# A minibinder for RNA polymerase subunit sigma-70 from Micrococcales

Target sequence: MEREVSEVELWSRALRGDGAALGGVFDLHADRVFRHVFAVLRDVQDAEDATAAAFLELWRRRAAVWVIDGSVLPWLLVTAANCARNLARSRRRYRALLGSLPRGEHTESAETVAFAGLPVVDIVDGDLAAHLGSLPRTEYLLLMLTAVEGYSTGEAAEAVGITVSAARTRLSRAKARR

Starting binder: MTLEEVEEILEELEEALDEAFLKLIAARIAGDEEETRKWKKIDSQIMQKFLRYSRLEKAIEKEEAAREQ

Co-folded model of the target and the binder:
């Protein structure tokens, strides 16, 4: 479908070093990237940080970035998921360290909730949320790329670096475990 | 609005976001393109509302902290 400024045109300009074109790519995709990492992180600031980190990586590594169906969104989603995992690990280690210190137990309730079973799986308010939090990274990405964003199984498989056959198997299992 | 009221709304919106993902996934599996477009739009609208209330929550927290200290 035609738009006034196509992503293909913006990305081509960004590859030639036009930083303003990256701003256009950000405008196209930032909300979607944020939405996906927020579903995992459940923290607005962490999701903003993971989103920003993904776009900084997009710019820094632009010569090596792959495009699927005319879009860098799949690349951004994979990259943001990595940033989100690093943030979630860092937050858990920091909270665990604070919880082991004798002095800081006055913040117990908030930190206890944050650490008492809250890796990615702190999506405890619904069956889907708990299921999404329990999925391995690859299955989560395949499900989000296909079911939420509408990419084909082949496109999603390419984005996560597996065969189409493996992607179909993992998706079938992820949907069944629902 | 009180902080407690805003936090309750945020909890409801988080549940709505989870449901929107469920509906979107179900619509896609069923091959229902119209339902898929509907839930992508609803998800985006809920996300925008959540972000507005999240900013409101932080503003109230800052205002209350400034008055206490």
């Amino acid at each position: 479908m035609e738009r006034e400024v196509s992503e293909v045109e913006l990305w081509s300009r960004a590859l030639r070093g036009d930083g303003a074109a990256l701003g256009g790519v950000f405008d196209l995709h930032a909300d979607r990237v944020f939405r996906h990492v927020f579903a995992v992180l459940r923290d607005v600031q962490d999701a903003e940080d993971a989103t920003a980190a993904a776009f900084l990586e997009l710019w820094r590594r632009r010569a090596a970035v792959w495009v699927i169906d005319g879009s860098v969104l799949p690349w951004l989603l994979v990259t943001a998921a990595n940033c989100a995992r690093n943030l979630a690990r860092s937050r858990r280690r920091y909270r665990a360290l604070l919880g082991s210190l004798p002095r800081g137990e006055h913040t117990e309730s908030a930190e206890t909730v944050a650490f008492a079973g809250l890796p990615v799986v702190d999506i405890v308010d619904g069956d889907l949320a708990a299921h999404l939090g329990s999925l391995p990274r690859t299955e989560y990405l395949l499900l989000m790329l296909t079911a939420v964003e509408g990419y084909s199984t082949g496109e999603a498989a390419e984005a996560v670096g597996i065969t189409v056959s493996a992607a179909r198997t993992r998706l079938s299992r992820a949907k069944a475990r629902r | 609005m009180t902080l407690e009221e805003v936090e309750e709304i945020l909890e409801e919106l988080e549940e709505a976001l989870d449901e929107a993902f469920l509906k979107l996934i179900a619509a896609r599996i069923a091959g229902d393109e119209e339902e898929t477009r509907k839930w992508k739009k609803i998800d985006s609208q809920i996300m925008q509302k959540f972000l507005r209330y999240s900013r409101l929550e932080k503003a109230i927290e800052k205002e209350e902290a400034a008055r206490e200290q």

All structures and changes in binding described here are computed predictions, and none is confirmed by measurement.

## Around target V148 and R32

The first candidate carries R28L. Binder R28, on helix 1, hydrogen-bonds to the backbone of target A147 and V148 and rests against A147. Predicted direction of binding: sharply downward, so the starting design remains the current lead. The variant cannot be placed reliably on the target. A leucine side chain has no hydrogen-bond donors, so the swap probably removes an important anchor.

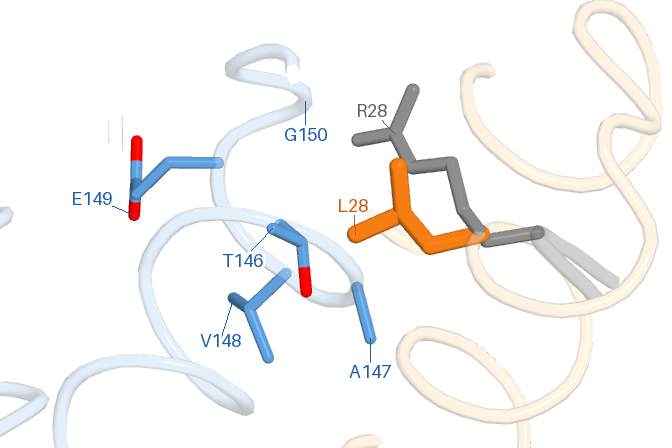
R28L laid onto the earlier design's pose, with the old side chain gray, the new one orange and target T146 to G150 blue. Dashes in these pictures mark polar contacts in a single prediction; some don't hold up in repeat predictions, and the text doesn't count them.

The next candidate combines F21D, R28K and M47F. Binder F21 sits against target R35, A39, M144 and V148, binder R28 holds the target backbone, and M47 on helix 2 lies against target F34 and R35. Following these swaps, the binder is predicted to bind far more weakly, and they are dropped. No dependable complex emerges. Placing a carboxylate in a largely nonpolar pocket is a plausible cost, although any of the swaps may contribute.

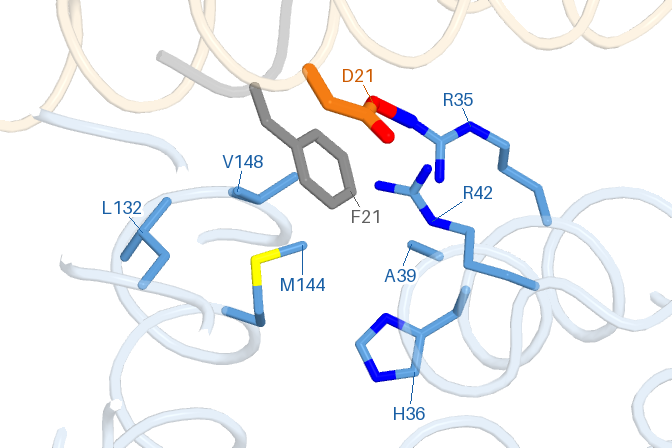
F21D among target R35, A39, M144 and V148.

L22A, K40F and S44N come together. Binder L22 leans on target L128, while on helix 2, K40 only grazes target V148 and E149 and S44 has no lasting partner. This variant gains predicted affinity and becomes the current lead, with all three swaps carried forward. Binder A22 just brushes target I123 and V124, F40 lies against target R32, and N44 hydrogen-bonds to that same arginine. An aromatic face and an amide oxygen both suit arginine, which may explain the gain, but no swap is tested alone.

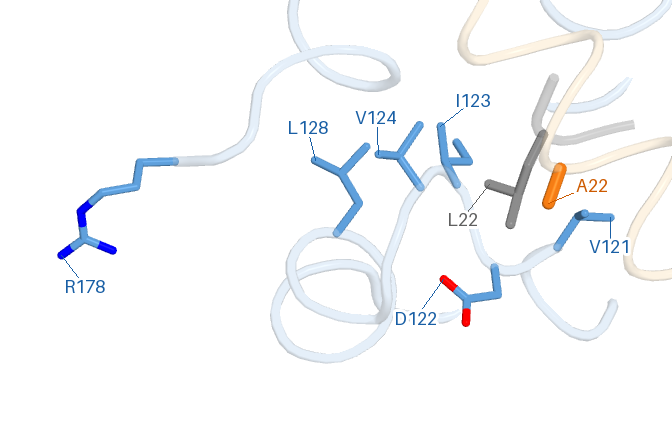
L22A near target I123, V124 and L128.

## Helix 2 and the target's D31 to R35 stretch

M47F is now tried alone. In the current lead, binder M47 touches target D31 and R35. Predicted direction of binding: downward, so methionine stays. The new ring reaches target F34 as well as D31 and R35, but binder L17 loses its packing against target F38, and binder D43 its packing against target R35. The rigid ring seems too bulky here, making its own contacts at its neighbours' expense.

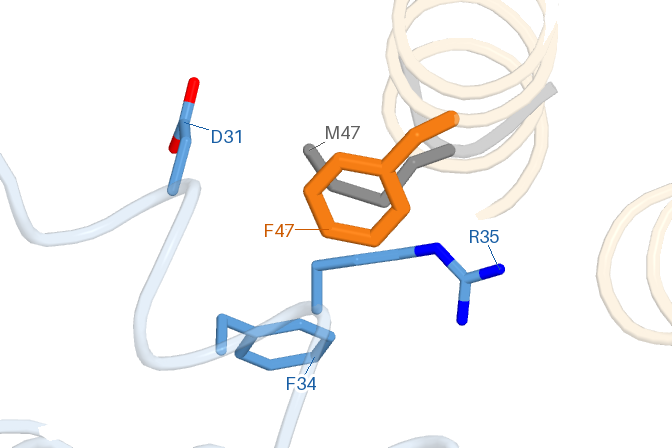
M47F beside target D31, F34 and R35.

Another candidate pairs A26L on helix 1 with L51R on helix 2. Binder A26 has no regular contact with the target, and L51 rests on target F34. Following these swaps, the binder is expected to bind about as strongly as before, and the current lead stands. Binder L26 skims target V124, while R51 keeps the F34 contact and forms salt bridges with target D31 and E48. Binder F21 picks up target M144, but binder Q48 loses a hydrogen bond to target D31, so gains and losses may cancel.

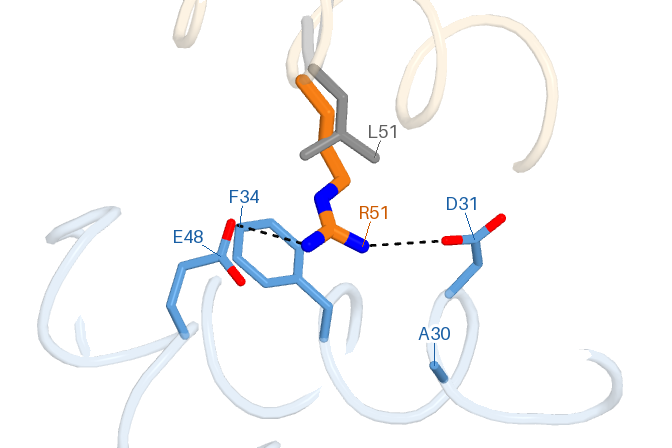
L51R with target A30, D31, F34 and E48.

F40I and D43E alter neighbouring turns of helix 2. Binder F40 covers target R32, and D43 forms salt bridges with target R32 and R35. The variant loses a great deal of predicted affinity and is set aside. Its position on the target is uncertain. Glutamate keeps the charge but reaches farther, and isoleucine lacks a flat ring, so either could spoil the fit around the arginines.

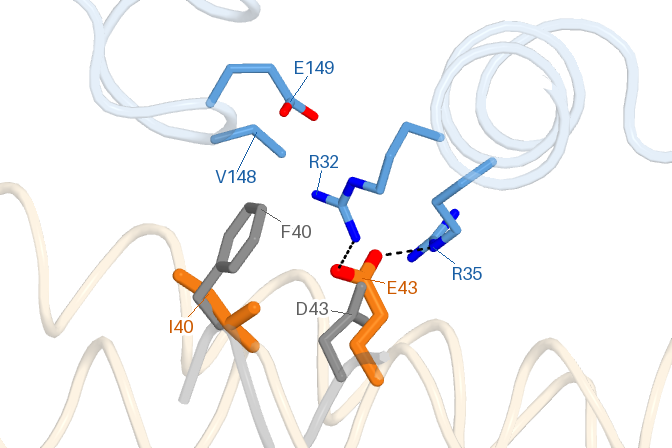
D43E and F40I with target R32, R35, V148 and E149.

## Helix 1 and the target surface from F38 to K175

R28T is paired with Q48Y. Binder R28 bonds to the backbone of target A147 and V148, and Q48 on helix 2 hydrogen-bonds to target D31. Predicted direction of binding: steeply downward, and neither swap is kept. There is no trustworthy bound arrangement to inspect. Threonine is probably too short to reach the target backbone, which fits the result for R28L, although the tyrosine may also do harm.

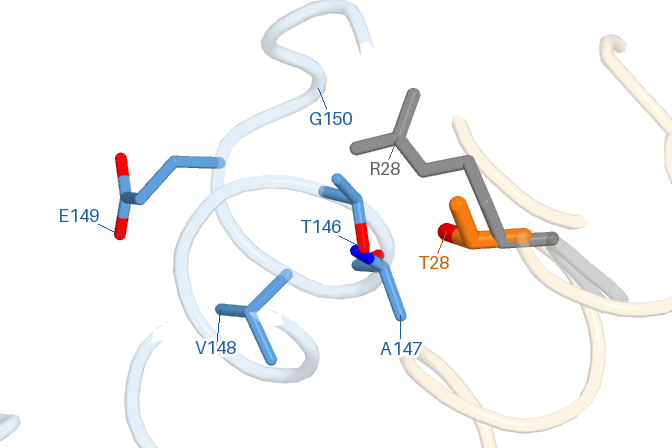
R28T laid onto the earlier design's pose, beside target T146 to G150.

E14K and L24E both change the charge of helix 1. In the current lead, E14 lies against target F38 and L24 against target V148. Following these swaps, the binder is predicted to bind much more weakly, and the current lead is unchanged. The variant finds no well-defined placement. The lysine may be repelled by nearby target R42, and the glutamate puts a charge against a nonpolar valine, but their effects cannot be separated.

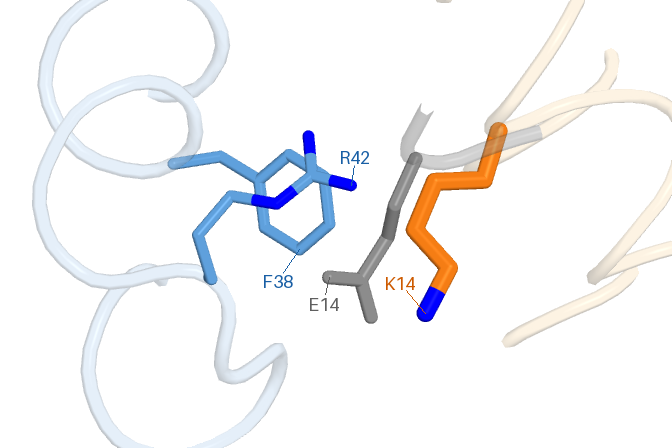
E14K near target F38 and R42.

L51R returns, this time with I29W. Binder I29 touches target K175, and L51 touches target F34. The variant gains predicted affinity, and both swaps pass into the current lead. Binder W29 spreads across target L143, A147, K175 and R178, and R51 again bridges target D31 and E48. Binder Q48 loses its bond to target D31, while binder K58 trades a salt bridge with target E48 for a hydrogen bond to target Q45. The broad indole suits nonpolar side chains and the long stems of basic ones. Since L51R makes little difference alongside A26L, tryptophan is the likelier source of the gain, though it is not isolated.

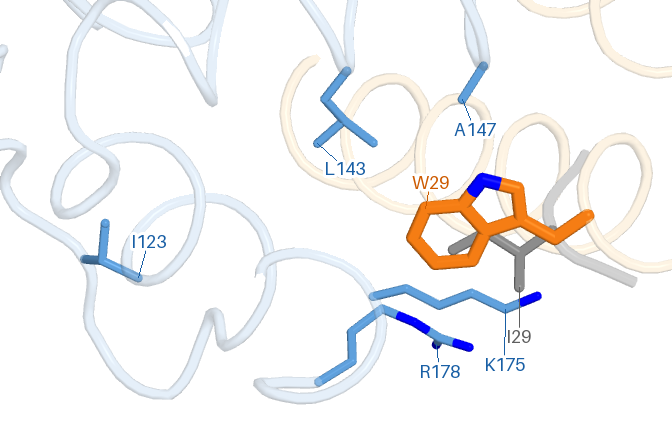
I29W with target L143, A147, K175 and R178.

The next candidate carries F21Q, W29E and F40K. Binder F21 occupies the pocket of target R35, A39, M144 and V148, W29 covers the patch around target L143 and K175, and F40 meets target R32. Predicted direction of binding: strongly downward, so all three aromatics stay. Binder Q21 keeps only target R35, now with a hydrogen bond, E29 forms a salt bridge with target R178, and K40 turns to pair with target E149. These polar links apparently cannot repay the lost packing.

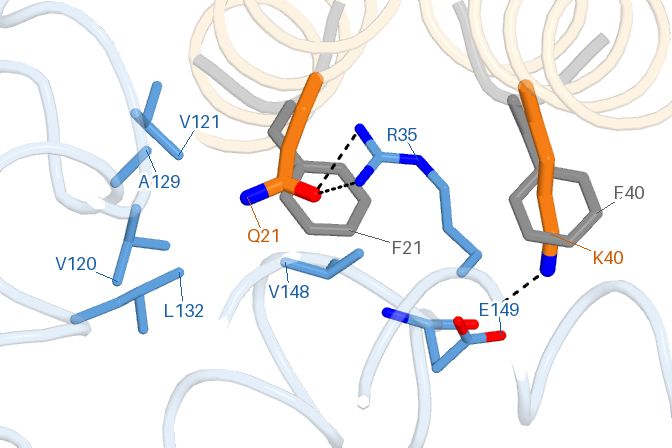
F21Q and F40K with target R35, L132, V148 and E149.

F21M is tried with Q48K. Binder F21 fills the pocket between target R35 and V148, while Q48 now hardly reaches target D31. Following these swaps, modelled binding is about as strong as before, and neither is adopted. Binder M21 nestles against target L128, M144 and V148, and K48 forms a salt bridge with target D31. Methionine plausibly preserves the nonpolar filling that aspartate and glutamine cannot, though the new bridge could be masking a loss.

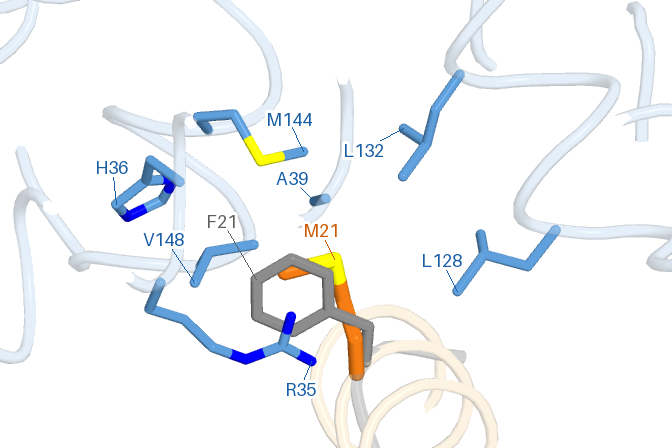
F21M among target R35, A39, L128, M144 and V148.

## The target's F34 and F38 face and its surroundings

M47T changes the binder methionine that now lies against target F34 and R35. The M47T variant gains predicted affinity and becomes the current lead. Binder T47 touches target D31 and R35, and on the other helix, A22 settles against target L128. A compact side chain may let the binder seat more closely, which would also explain the loss with phenylalanine.

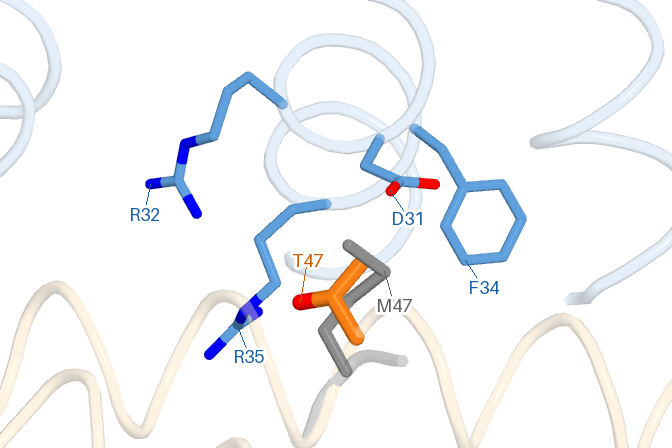
M47T beside target D31, R32, F34 and R35.

E19S replaces a helix 1 glutamate that has no persistent target partner. Predicted change in binding: essentially none, and E19 is retained. Serine makes no lasting contact either, so this position probably contributes little to the interface.

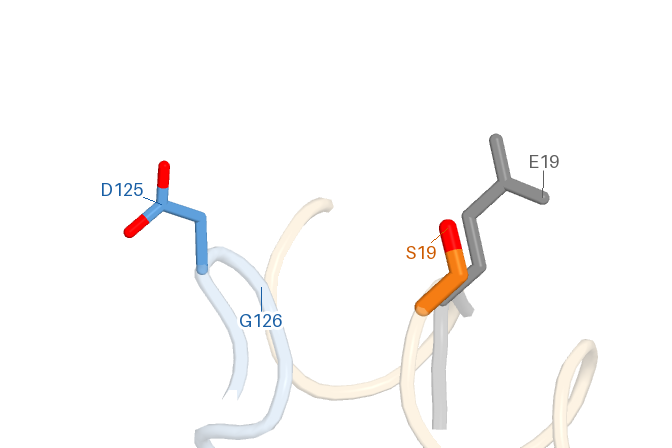
E19S with target D125 and G126.

F40H and F50M replace two rings on helix 2. Binder F40 rests on target R32, and F50 on target F34, F38 and V44. Following these swaps, the binder is expected to hold the target about as strongly as before, and the current lead stays. Binder H40 keeps the R32 contact and hydrogen-bonds to target E149, M50 meets the same partners as F50, and R51 adds packing against target D31. Each replacement seems to preserve what matters: a flat ring at 40 and nonpolar bulk at 50.

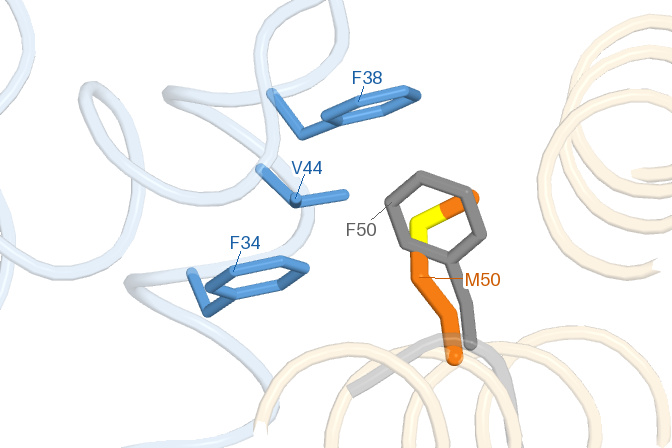
F50M against target F34, F38 and V44.

D18W and R51F exchange charges for aromatics. Binder D18 forms a salt bridge with target R42, and R51 bridges target D31 and E48 while touching F34. The variant loses much of its predicted affinity and is discarded. Binder W18 contacts target A39, R42, A129 and L132, and F51 contacts target D31 and F34. Binder K58 regains its bridge to target E48, and N44 loses packing against target R32. The likely cost is the removal of salt bridges at 18 and 51, though neither swap can be singled out.

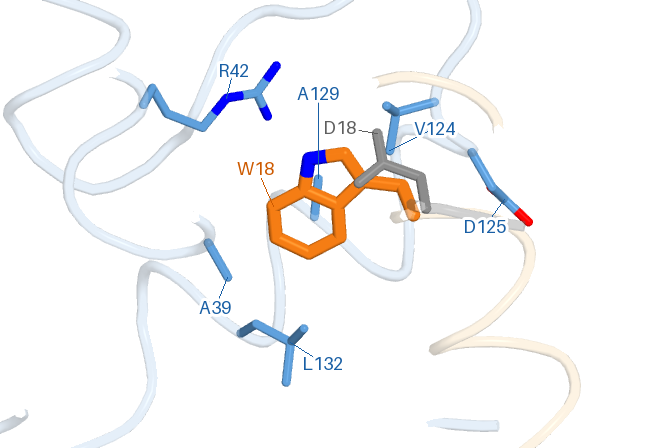
D18W among target A39, R42, A129 and L132.

Another candidate combines L17E, T47R and Q48Y. Binder L17 lies against target R35 and F38, with a backbone hydrogen bond to R35. Binder T47 touches target D31 and R35, and Q48 only grazes D31. Predicted direction of binding: sharply downward, and the swaps are rejected. No reliable complex is available to explain the drop. A charge in leucine's nonpolar seat, a long cation beside target R35 and the bulky tyrosine could each contribute.

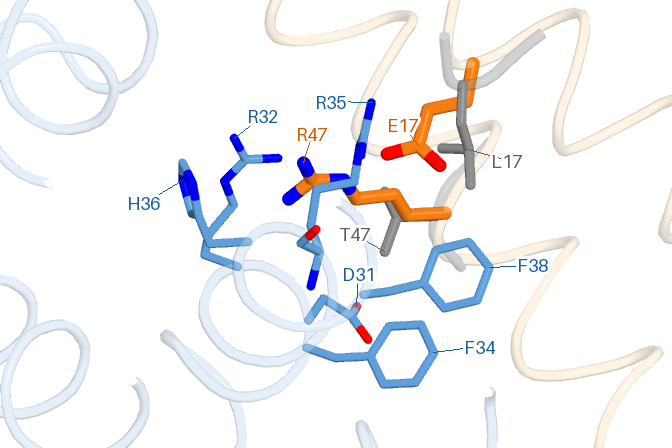
T47R and L17E laid onto the earlier design's pose, with target D31, R32, F34, R35 and F38.

## The whole interface

The best design overall carries L22A, I29W, K40F, S44N, M47T and L51R, and is predicted to bind far better than the start.

Final binder: MTLEEVEEILEELEEALDEAFAKLIAARWAGDEEETRKWFKIDNQITQKFRRYSRLEKAIEKEEAAREQ

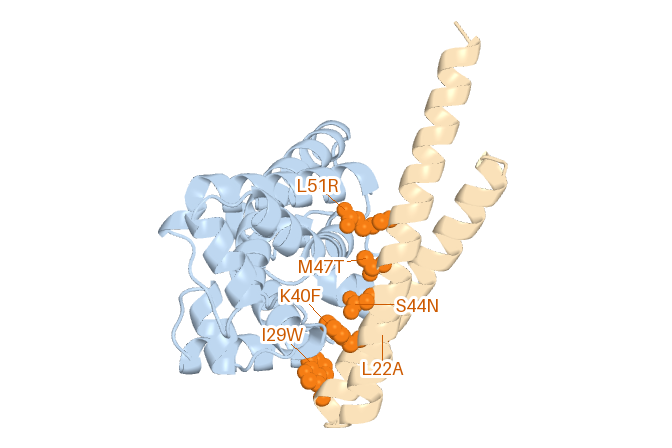
The final complex, with the target pale blue, the binder pale orange and side chains that differ from the start as orange spheres.

On binder helix 1, the predictions favor arginine at 28 to reach the backbone of target A147 and V148, and a large nonpolar residue, phenylalanine or methionine, at 21. Binder L17, A22, L24 and I25 supply further packing, and tryptophan at 29 covers the patch around target L143 and K175. Acidic residues at 14 and 18 complement target R42.

On helix 2, they favor a flat ring at 40, aspartate at 43 and asparagine at 44 around target R32, with the aspartate also bridging target R35. Compact threonine suits 47, nonpolar bulk at 50 suits target F34, F38 and V44, and arginine at 51 pairs with target D31 and E48.

The predictions disfavor replacing binder R28 or putting a bulky ring at 47. On the less direct evidence of combined swaps, they also disfavor polar or charged side chains at 17, 21 and 24, a positive charge at 14, and trading the salt bridges at 18 and 51 for aromatic contact.